Reading a minibinder interface on the FZ domain of carboxypeptidase Z

A methionine projects from a helix in the FZ domain of mouse carboxypeptidase Z, at the heart of a largely nonpolar patch bordered by a loop. This patch is the target site for a helical minibinder of 76 residues. All structures and outcomes here come from predicted complexes and the scoring of their interfaces, not from measurement.

Target sequence: THSATCVDLHLRTCADAAYNHTSFPTPLEHRSWEAVESSPEYMLLGVIHFLLEGQCNPDLRLLGCSVLAPRCEGGHTQRPCRHVCEGLREACQPAFDAIDMAWPYFLDCAQYFAPEEEGCYDP

Starting binder: NKKSKRERAHQRYMLYLYKSLMKAGEEGDAKGVKRLRKMIKEALRTIPEPEFQELAKEMLALVKAYLALIKAAAKH

Predicted starting complex, target first:
Amino acid sequence: THSATCVDLHLRTCADAAYNHTSFPTPLEHRSWEAVESSPEYMLLGVIHFLLEGQCNPDLRLLGCSVLAPRCEGGHTQRPCRHVCEGLREACQPAFDAIDMAWPYFLDCAQYFAPEEEGCYDP
Amino acid sequence: NKKSKRERAHQRYMLYLYKSLMKAGEEGDAKGVKRLRKMIKEALRTIPEPEFQELAKEMLALVKAYLALIKAAAKH
């Protein structure tokens, strides 16, 4: 089941997300804002932001939010559709290549679903 | 999934290095950034978890970027 308790989104880096509620545990198994903000994934996303000098943002940061503070509505969490991730990765690949960095391990597009497989959102 | 005591200690240390680097870089503290470079290189050598190794590598790239920005600002 995808029954979840939706709580207010309090992660500042995700304040401009199109949703206001999230749920714990996150897909990365964090159970509090402190856990999220001390995670290697959160820190790596922050480092990437500076290394890319704003390229791919805010979309890349907001994709990161899908695992750090996932959308929760009506007792259900949702993921962005796989093509959202794949489209962004393709568009951003030159910027990542320029800094000799691989696509972030926690944003592997294989973790996301197509609309016909499971409900997903497309911002 | 479950973290050992050793992994939790590594995470706390990486958080300290991350926060310190962001602060030193944003303040233009070149000496602080250079001190952190040495500490981050040691962390990359000694901390085995792959997520912390990747983080340390990218933090070293950020060290280079901060030092370049600080040098450019000094020359104006």
């Amino acid at each position: 089941t995808h029954s979840a308790t939706c709580v207010d989104l309090h992660l500042r880096t995700c304040a401009d997300a199109a949703y206001n509620h999230t749920s714990f545990p996150t897909p990365l198994e964090h159970r509090s804002w402190e856990a999220v903000e001390s995670s290697p994934e959160y820190m790596l996303l922050g480092v990437i932001h500076f290394l890319l000098e704003g390229q791919c943002n805010p979309d890349l940061r907001l994709l990161g939010c899908s695992v750090l503070a996932p959308r929760c509505e009506g007792g259900h969490t949702q993921r962005p559709c796989r093509h959202v991730c794949e489209g962004l990765r393709e568009a951003c690949q030159p910027a990542f290549d320029a800094i000799d960095m691989a696509w972030p391990y926690f944003l592997d597009c294989a973790q996301y679903f197509a609309p016909e497989e499971e409900g997903c959102y497309d911002p | 999934n479950k973290k050992s005591k050793r992994e939790r200690a590594h995470q706390r240390y990486m958080l300290y290095l991350y926060k310190s680097l962001m602060k030193a870089g944003e303040e233009g503290d070149a000496k602080g950034v250079k001190r952190l470079r040495k500490m981050i290189k040691e962390a990359l050598r000694t901390i085995p978890e792959p997520e912390f190794q990747e983080l340390a590598k990218e933090m070293l790239a950020l060290v280079k970027a901060y030092l370049a920005l600080i040098k450019a600002a000094a020359k104006h």

The binder meets the target with its first and third helices. From helix 1, Gln11 hydrogen-bonds to target Ser38, while Leu15, Tyr18 and Met22 cover a strip running through target Met43, Val47 and Phe50. Helix 3 lies along the target from Pro40 to Leu51 and also reaches its loop at Met101 and Tyr105. Each candidate is made from the best design so far and compared with it.

What happens when the binder receives Tyr18Met, Glu58Val and Ala61Tyr together? The candidate ranks lower, and the starting design stays. In helix 1, Met18 keeps the tyrosine's contacts with target Met43 and Val47. In helix 3, Val58 retains target Leu44 and Met101 and adds Val47, while Tyr61 keeps target Leu51 and reaches Ile99, hydrogen-bonding to its backbone. Elsewhere, binder Gln11 gains target Pro40, but binder Met22 loses Val47 and binder Glu54 loses Tyr105. These losses may outweigh the gains, though no single replacement can be blamed.

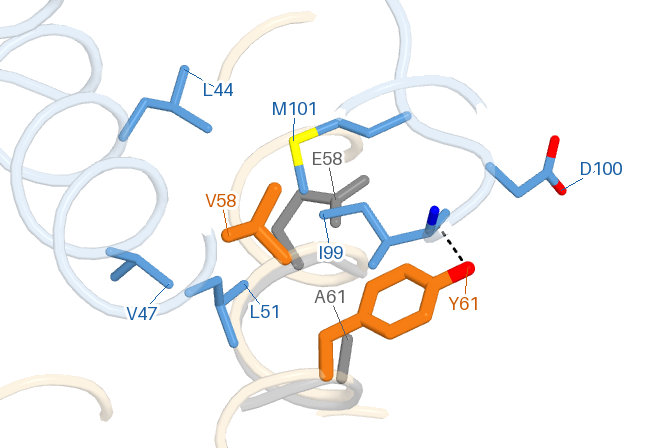
Glu58Val and Ala61Tyr are shown near target Leu44, Val47, Leu51, Ile99 and Met101, with old side chains gray, new ones orange and target residues blue. Each close-up shows one of several predicted models, with close polar atoms joined by dashes; a bond that most other predictions lack is treated as absent in the text.

How does Tyr18Leu fare alone? Predicted affinity falls sharply. The binder's tyrosine rests against target Met43 and Val47, whereas the leucine version cannot be placed reliably on the target. Leucine is nonpolar but shorter and branched, so a greasy side chain alone appears insufficient here.

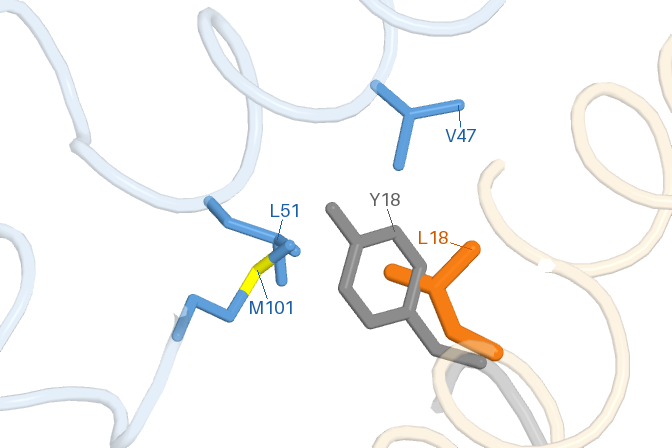
Tyr18Leu is shown with target Val47, Leu51 and Met101.

What about Tyr18Phe at the same position? It is far inferior by the score, and its binding arrangement is uncertain. Phenylalanine keeps the ring that meets target Met43 and Val47 and lacks only the hydroxyl. That suggests a role for the hydroxyl, but Tyr18 shows no hydrogen bond to the target, so the contacts do not explain the result.

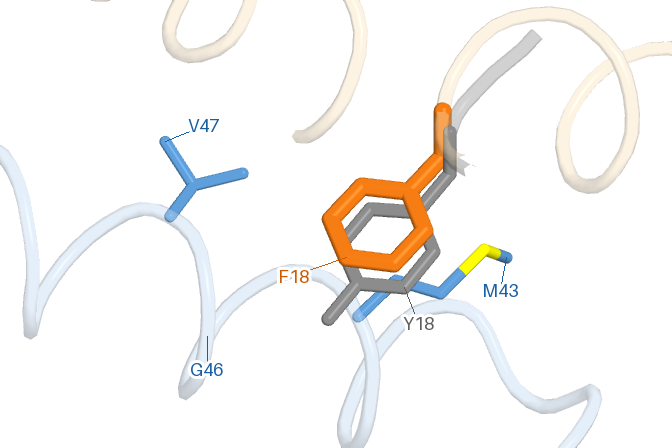
Tyr18Phe is shown with target Met43, Gly46 and Val47.

What does Met59Ile do in binder helix 3? It is expected to reduce affinity greatly. Met59 only grazes target Val47, yet with isoleucine the prediction settles on no dependable complex. The long, flexible methionine may support the binder's own packing, although this is an inference.

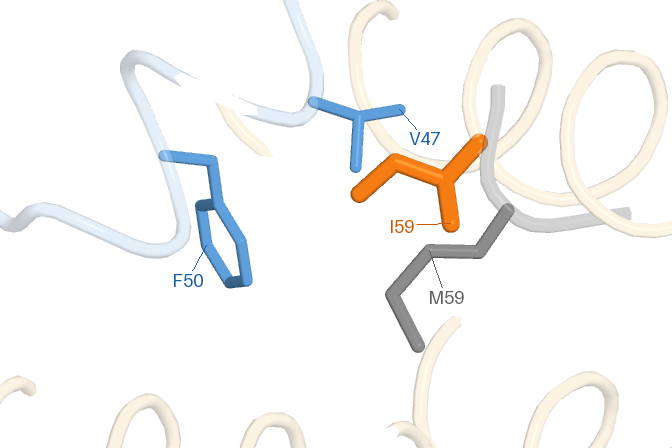
Met59Ile appears with target Val47 and Phe50.

How does the binder respond to Arg12Lys, Ser20Ala and Gly32Thr? The candidate ranks far lower and has no reliable placement. Arg12 and Ser20 in helix 1 and Gly32 in helix 2 make no lasting contact with the target, so the interface offers no explanation. Threonine could crowd a space suited to glycine, but the three replacements are not tested separately.

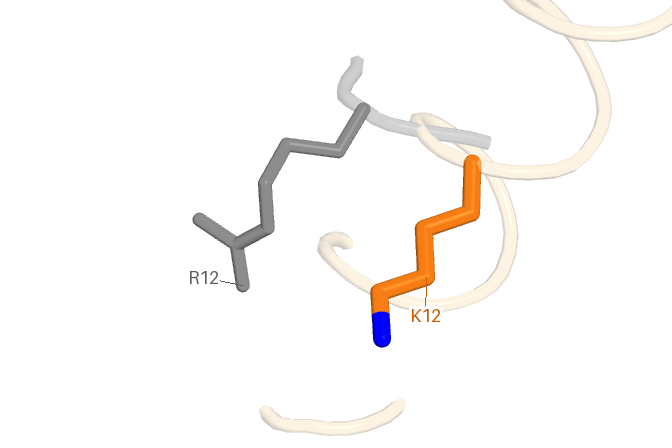
Arg12Lys is shown with no target residue near enough to draw.

What follows from combining Met14Val, Tyr18Trp and Leu55Tyr? Predicted affinity falls steeply, and the new contacts cannot be read with confidence. All three original residues meet target Met43: binder Met14 brushes it, Tyr18 spans it and Val47, and Leu55 fits among Pro40, Met43 and Leu44. Two enlarged side chains might overcrowd this region, though their individual effects are unknown.

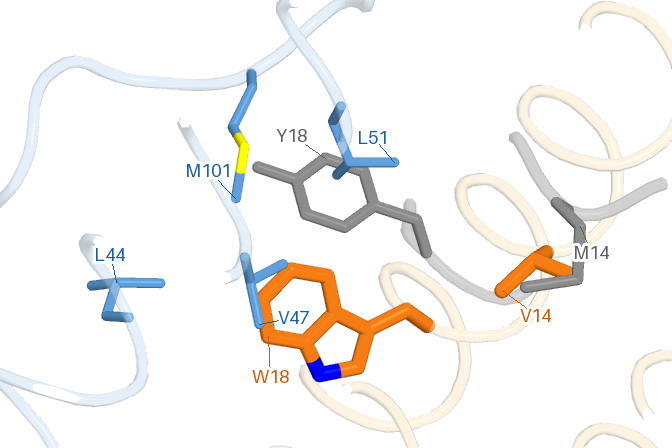
Tyr18Trp and Met14Val are drawn with target Leu44, Val47, Leu51 and Met101.

Where does a candidate with Met14Leu, Met22Trp and Phe52Ile stand? It is much inferior by the score, with no trustworthy docking. Beforehand, binder Met14 lightly touches target Met43, Met22 lies against Val47 and Phe50, and Phe52 in helix 3 rests on Pro40. Aromatic rings often pair well with proline, and tryptophan needs more room than methionine. Altered shape is therefore a plausible cause, but it cannot be traced to one position.

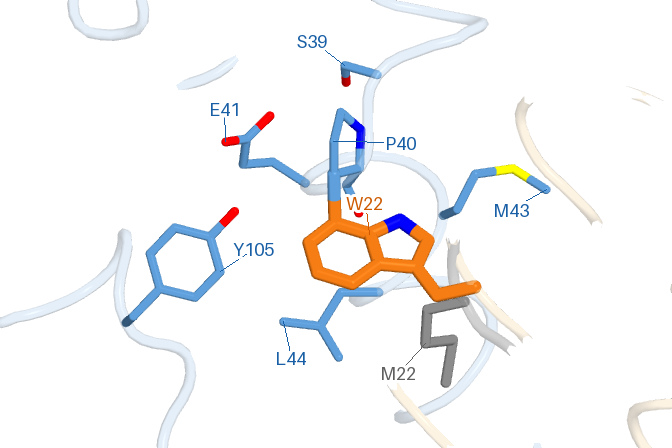
Met22Trp is drawn with target residues including Pro40, Met43, Leu44 and Tyr105.

What is the effect of Tyr18Val? This replacement is expected to reduce affinity severely, and the binder's position becomes uncertain. Valine probably cannot span target Met43 and Val47 as tyrosine does, and its branching near the backbone suits helices poorly. Size cannot be the whole story at this position, since phenylalanine also does badly. The starting sequence remains the best design so far.

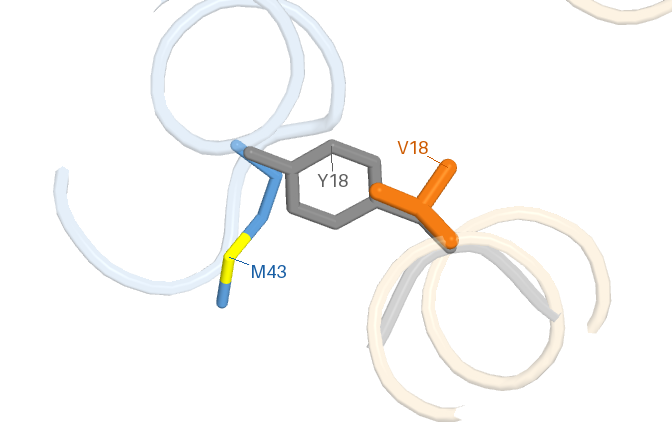
Tyr18Val appears with target Met43.

What comes of Glu54Gln in binder helix 3? Predicted affinity rises sharply, and this becomes the best design so far. Gln54 keeps the glutamate's packing against target Leu44 and Tyr105 and adds hydrogen bonds to the backbone of target Ala102, Trp103 and Tyr105. The two side chains are nearly the same size, but charged glutamate can only accept hydrogen bonds, while the neutral amide can also donate them. That probably lets it pair with the loop's backbone, and it may avoid the cost of partly burying a charge. The gain comes despite binder Gln11 losing its bond to the side chain of target Ser38.

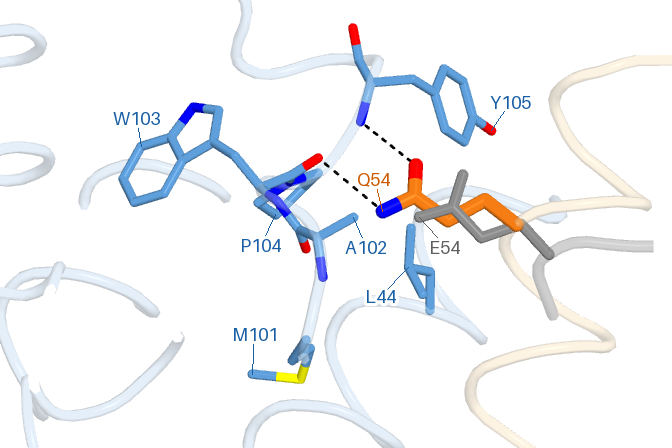
Glu54Gln is shown with target Leu44 and the loop from Met101 to Tyr105.

With Gln54 in place, what does Ser4Ala do? The candidate ranks slightly higher, and Ala4 is carried forward. Neither serine nor alanine makes steady contact with the target from this spot early in helix 1, but binder Gln11 regains its hydrogen bond to the side chain of target Ser38. Alanine favors helices, so a small steadying of helix 1 is a possible reason.

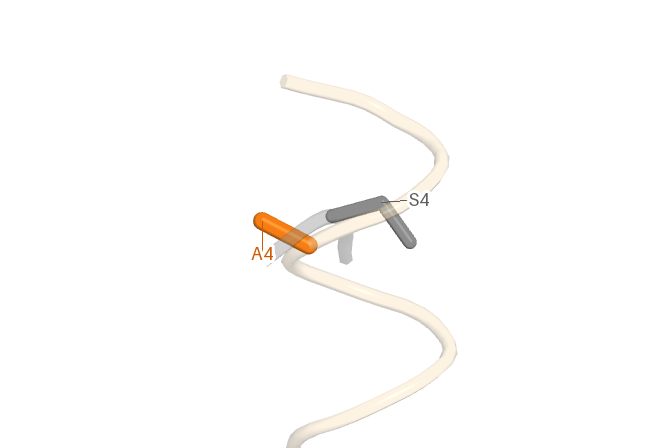
Ser4Ala is shown with no target residue within drawing range.

How does Met59Ser compare? It is far inferior by the score. The methionine's faint contact with target Val47 gives way to a complex that cannot be modelled confidently. A small polar residue and the nonpolar isoleucine both do poorly at this helix 3 position, which suggests that methionine's particular length and shape matter.

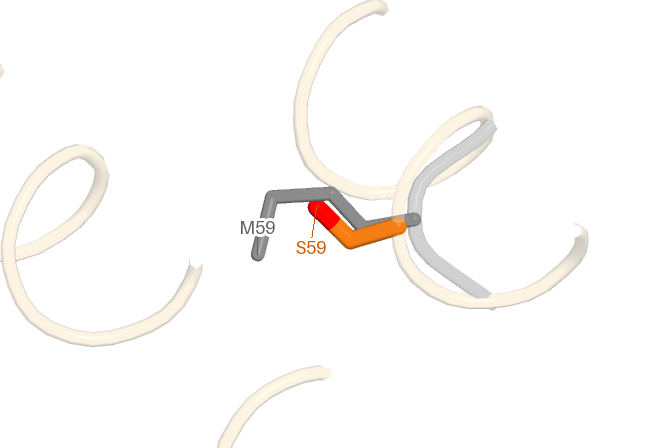
Met59Ser appears with no target residue close enough to include.

What results from Glu51Met, Glu58Arg and Ala61Tyr, all in helix 3? Predicted affinity falls a long way, and no dependable arrangement emerges. In the best design so far, binder Glu51 meets target Pro40 and Tyr105, Glu58 meets Leu44 and Met101, and Ala61 meets Leu51. The replacements remove two negative charges, add a positive one and increase bulk along this face, any of which might be responsible. Tyr61 has now appeared in two lower-ranked candidates, but in neither is it alone.

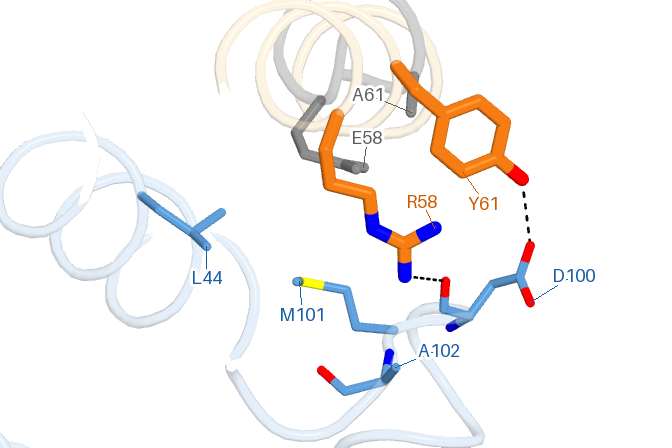
Glu58Arg and Ala61Tyr are drawn with target Leu44, Asp100, Met101 and Ala102.

How do Met14Ile, Leu62Trp and Tyr66Met fare together? The candidate ranks much lower, with its placement in doubt, and is set aside. Before the change, binder Met14 skims target Met43, while in helix 3 Leu62 sits against Val47 and Phe50 and Tyr66 against Phe50. Tryptophan may be too large for the leucine's place, and methionine gives up an aromatic pairing, but these effects cannot be separated.

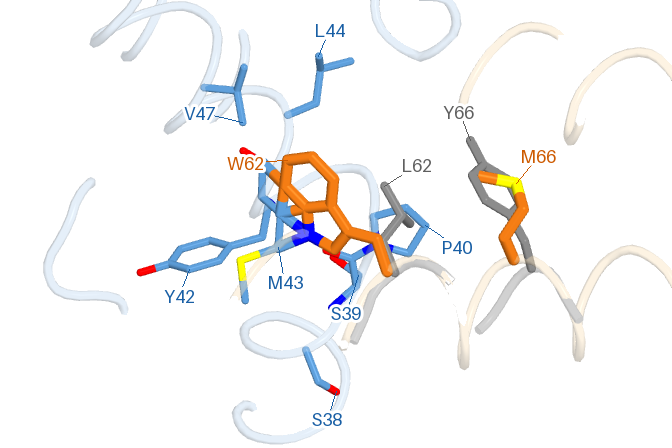
Leu62Trp and Tyr66Met are shown with target residues including Pro40, Tyr42, Met43, Leu44 and Val47.

What happens with Glu58Ala, Leu69Gln and Lys75Asn in helix 3? The set is expected to enhance affinity, and all three are kept. Where Glu58 touches target Leu44 and Met101, Ala58 touches Val47 and Met101, and binder Met22 also gains contact with Val47. Gln69 gives up the leucine's marginal contact with target Phe50, and position 75 has no steady contact before or after. Removing a charge from nonpolar surroundings is a reasonable explanation, but no candidate isolates Ala58, so the credit belongs to the group.

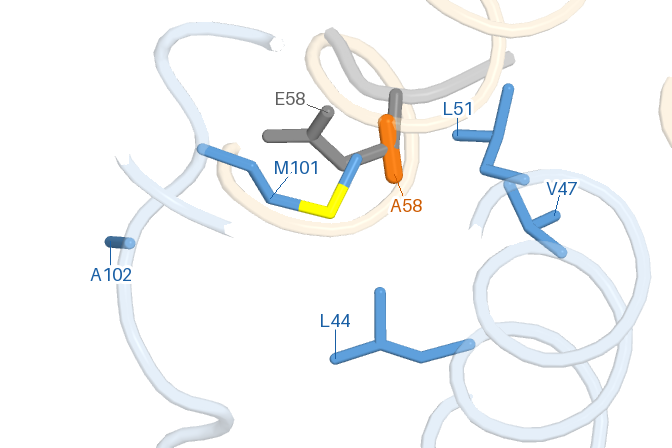
Glu58Ala is shown with target Leu44, Val47, Leu51, Met101 and Ala102.

The best design overall carries Ser4Ala, Glu54Gln, Glu58Ala, Leu69Gln and Lys75Asn. It ranks far higher than the start, and its interface is predicted with confidence.

Final binder: NKKAKRERAHQRYMLYLYKSLMKAGEEGDAKGVKRLRKMIKEALRTIPEPEFQQLAKAMLALVKAYLAQIKAAANH

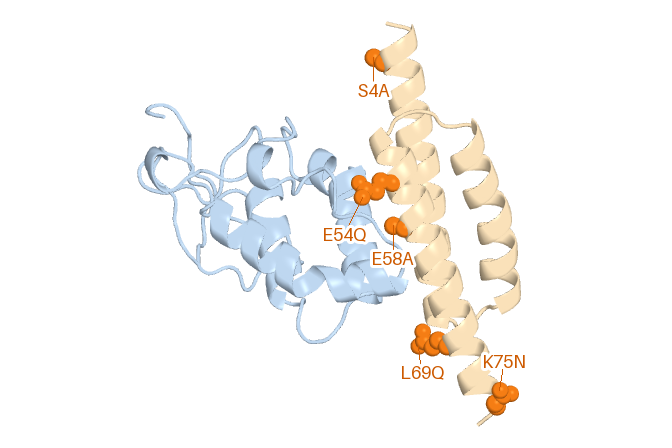
The whole final complex is shown with the target pale blue, the binder pale orange and the side chains that differ from the start as orange spheres.

The predictions favor a binder that covers the target's nonpolar helix and hydrogen-bonds to the neighboring loop. On binder helix 1, Leu15, Tyr18 and Met22 supply the packing over target Met43, Val47 and Phe50, with the amide of Gln11 bonding to the backbone of target Ser38. On helix 3, aromatic Phe52 and aliphatic Leu55 and Leu62 cover the target from Pro40 to Leu51, while Glu51 lies against target Pro40 and Tyr105. The clearest single gain comes from a neutral amide at binder position 54, facing the backbone of target Ala102, Trp103 and Tyr105. A small, uncharged residue at binder position 58 also appears suitable, on the evidence of a combined change.

The predictions argue against replacing binder Tyr18, even with phenylalanine, and against disturbing Met59, however little it touches the target. They also disfavor the combinations that put larger aromatic residues at binder positions 22, 55, 61 or 62. At this site they favor keeping the fitted nonpolar side chains and giving the loop's backbone a partner that can both donate and accept hydrogen bonds.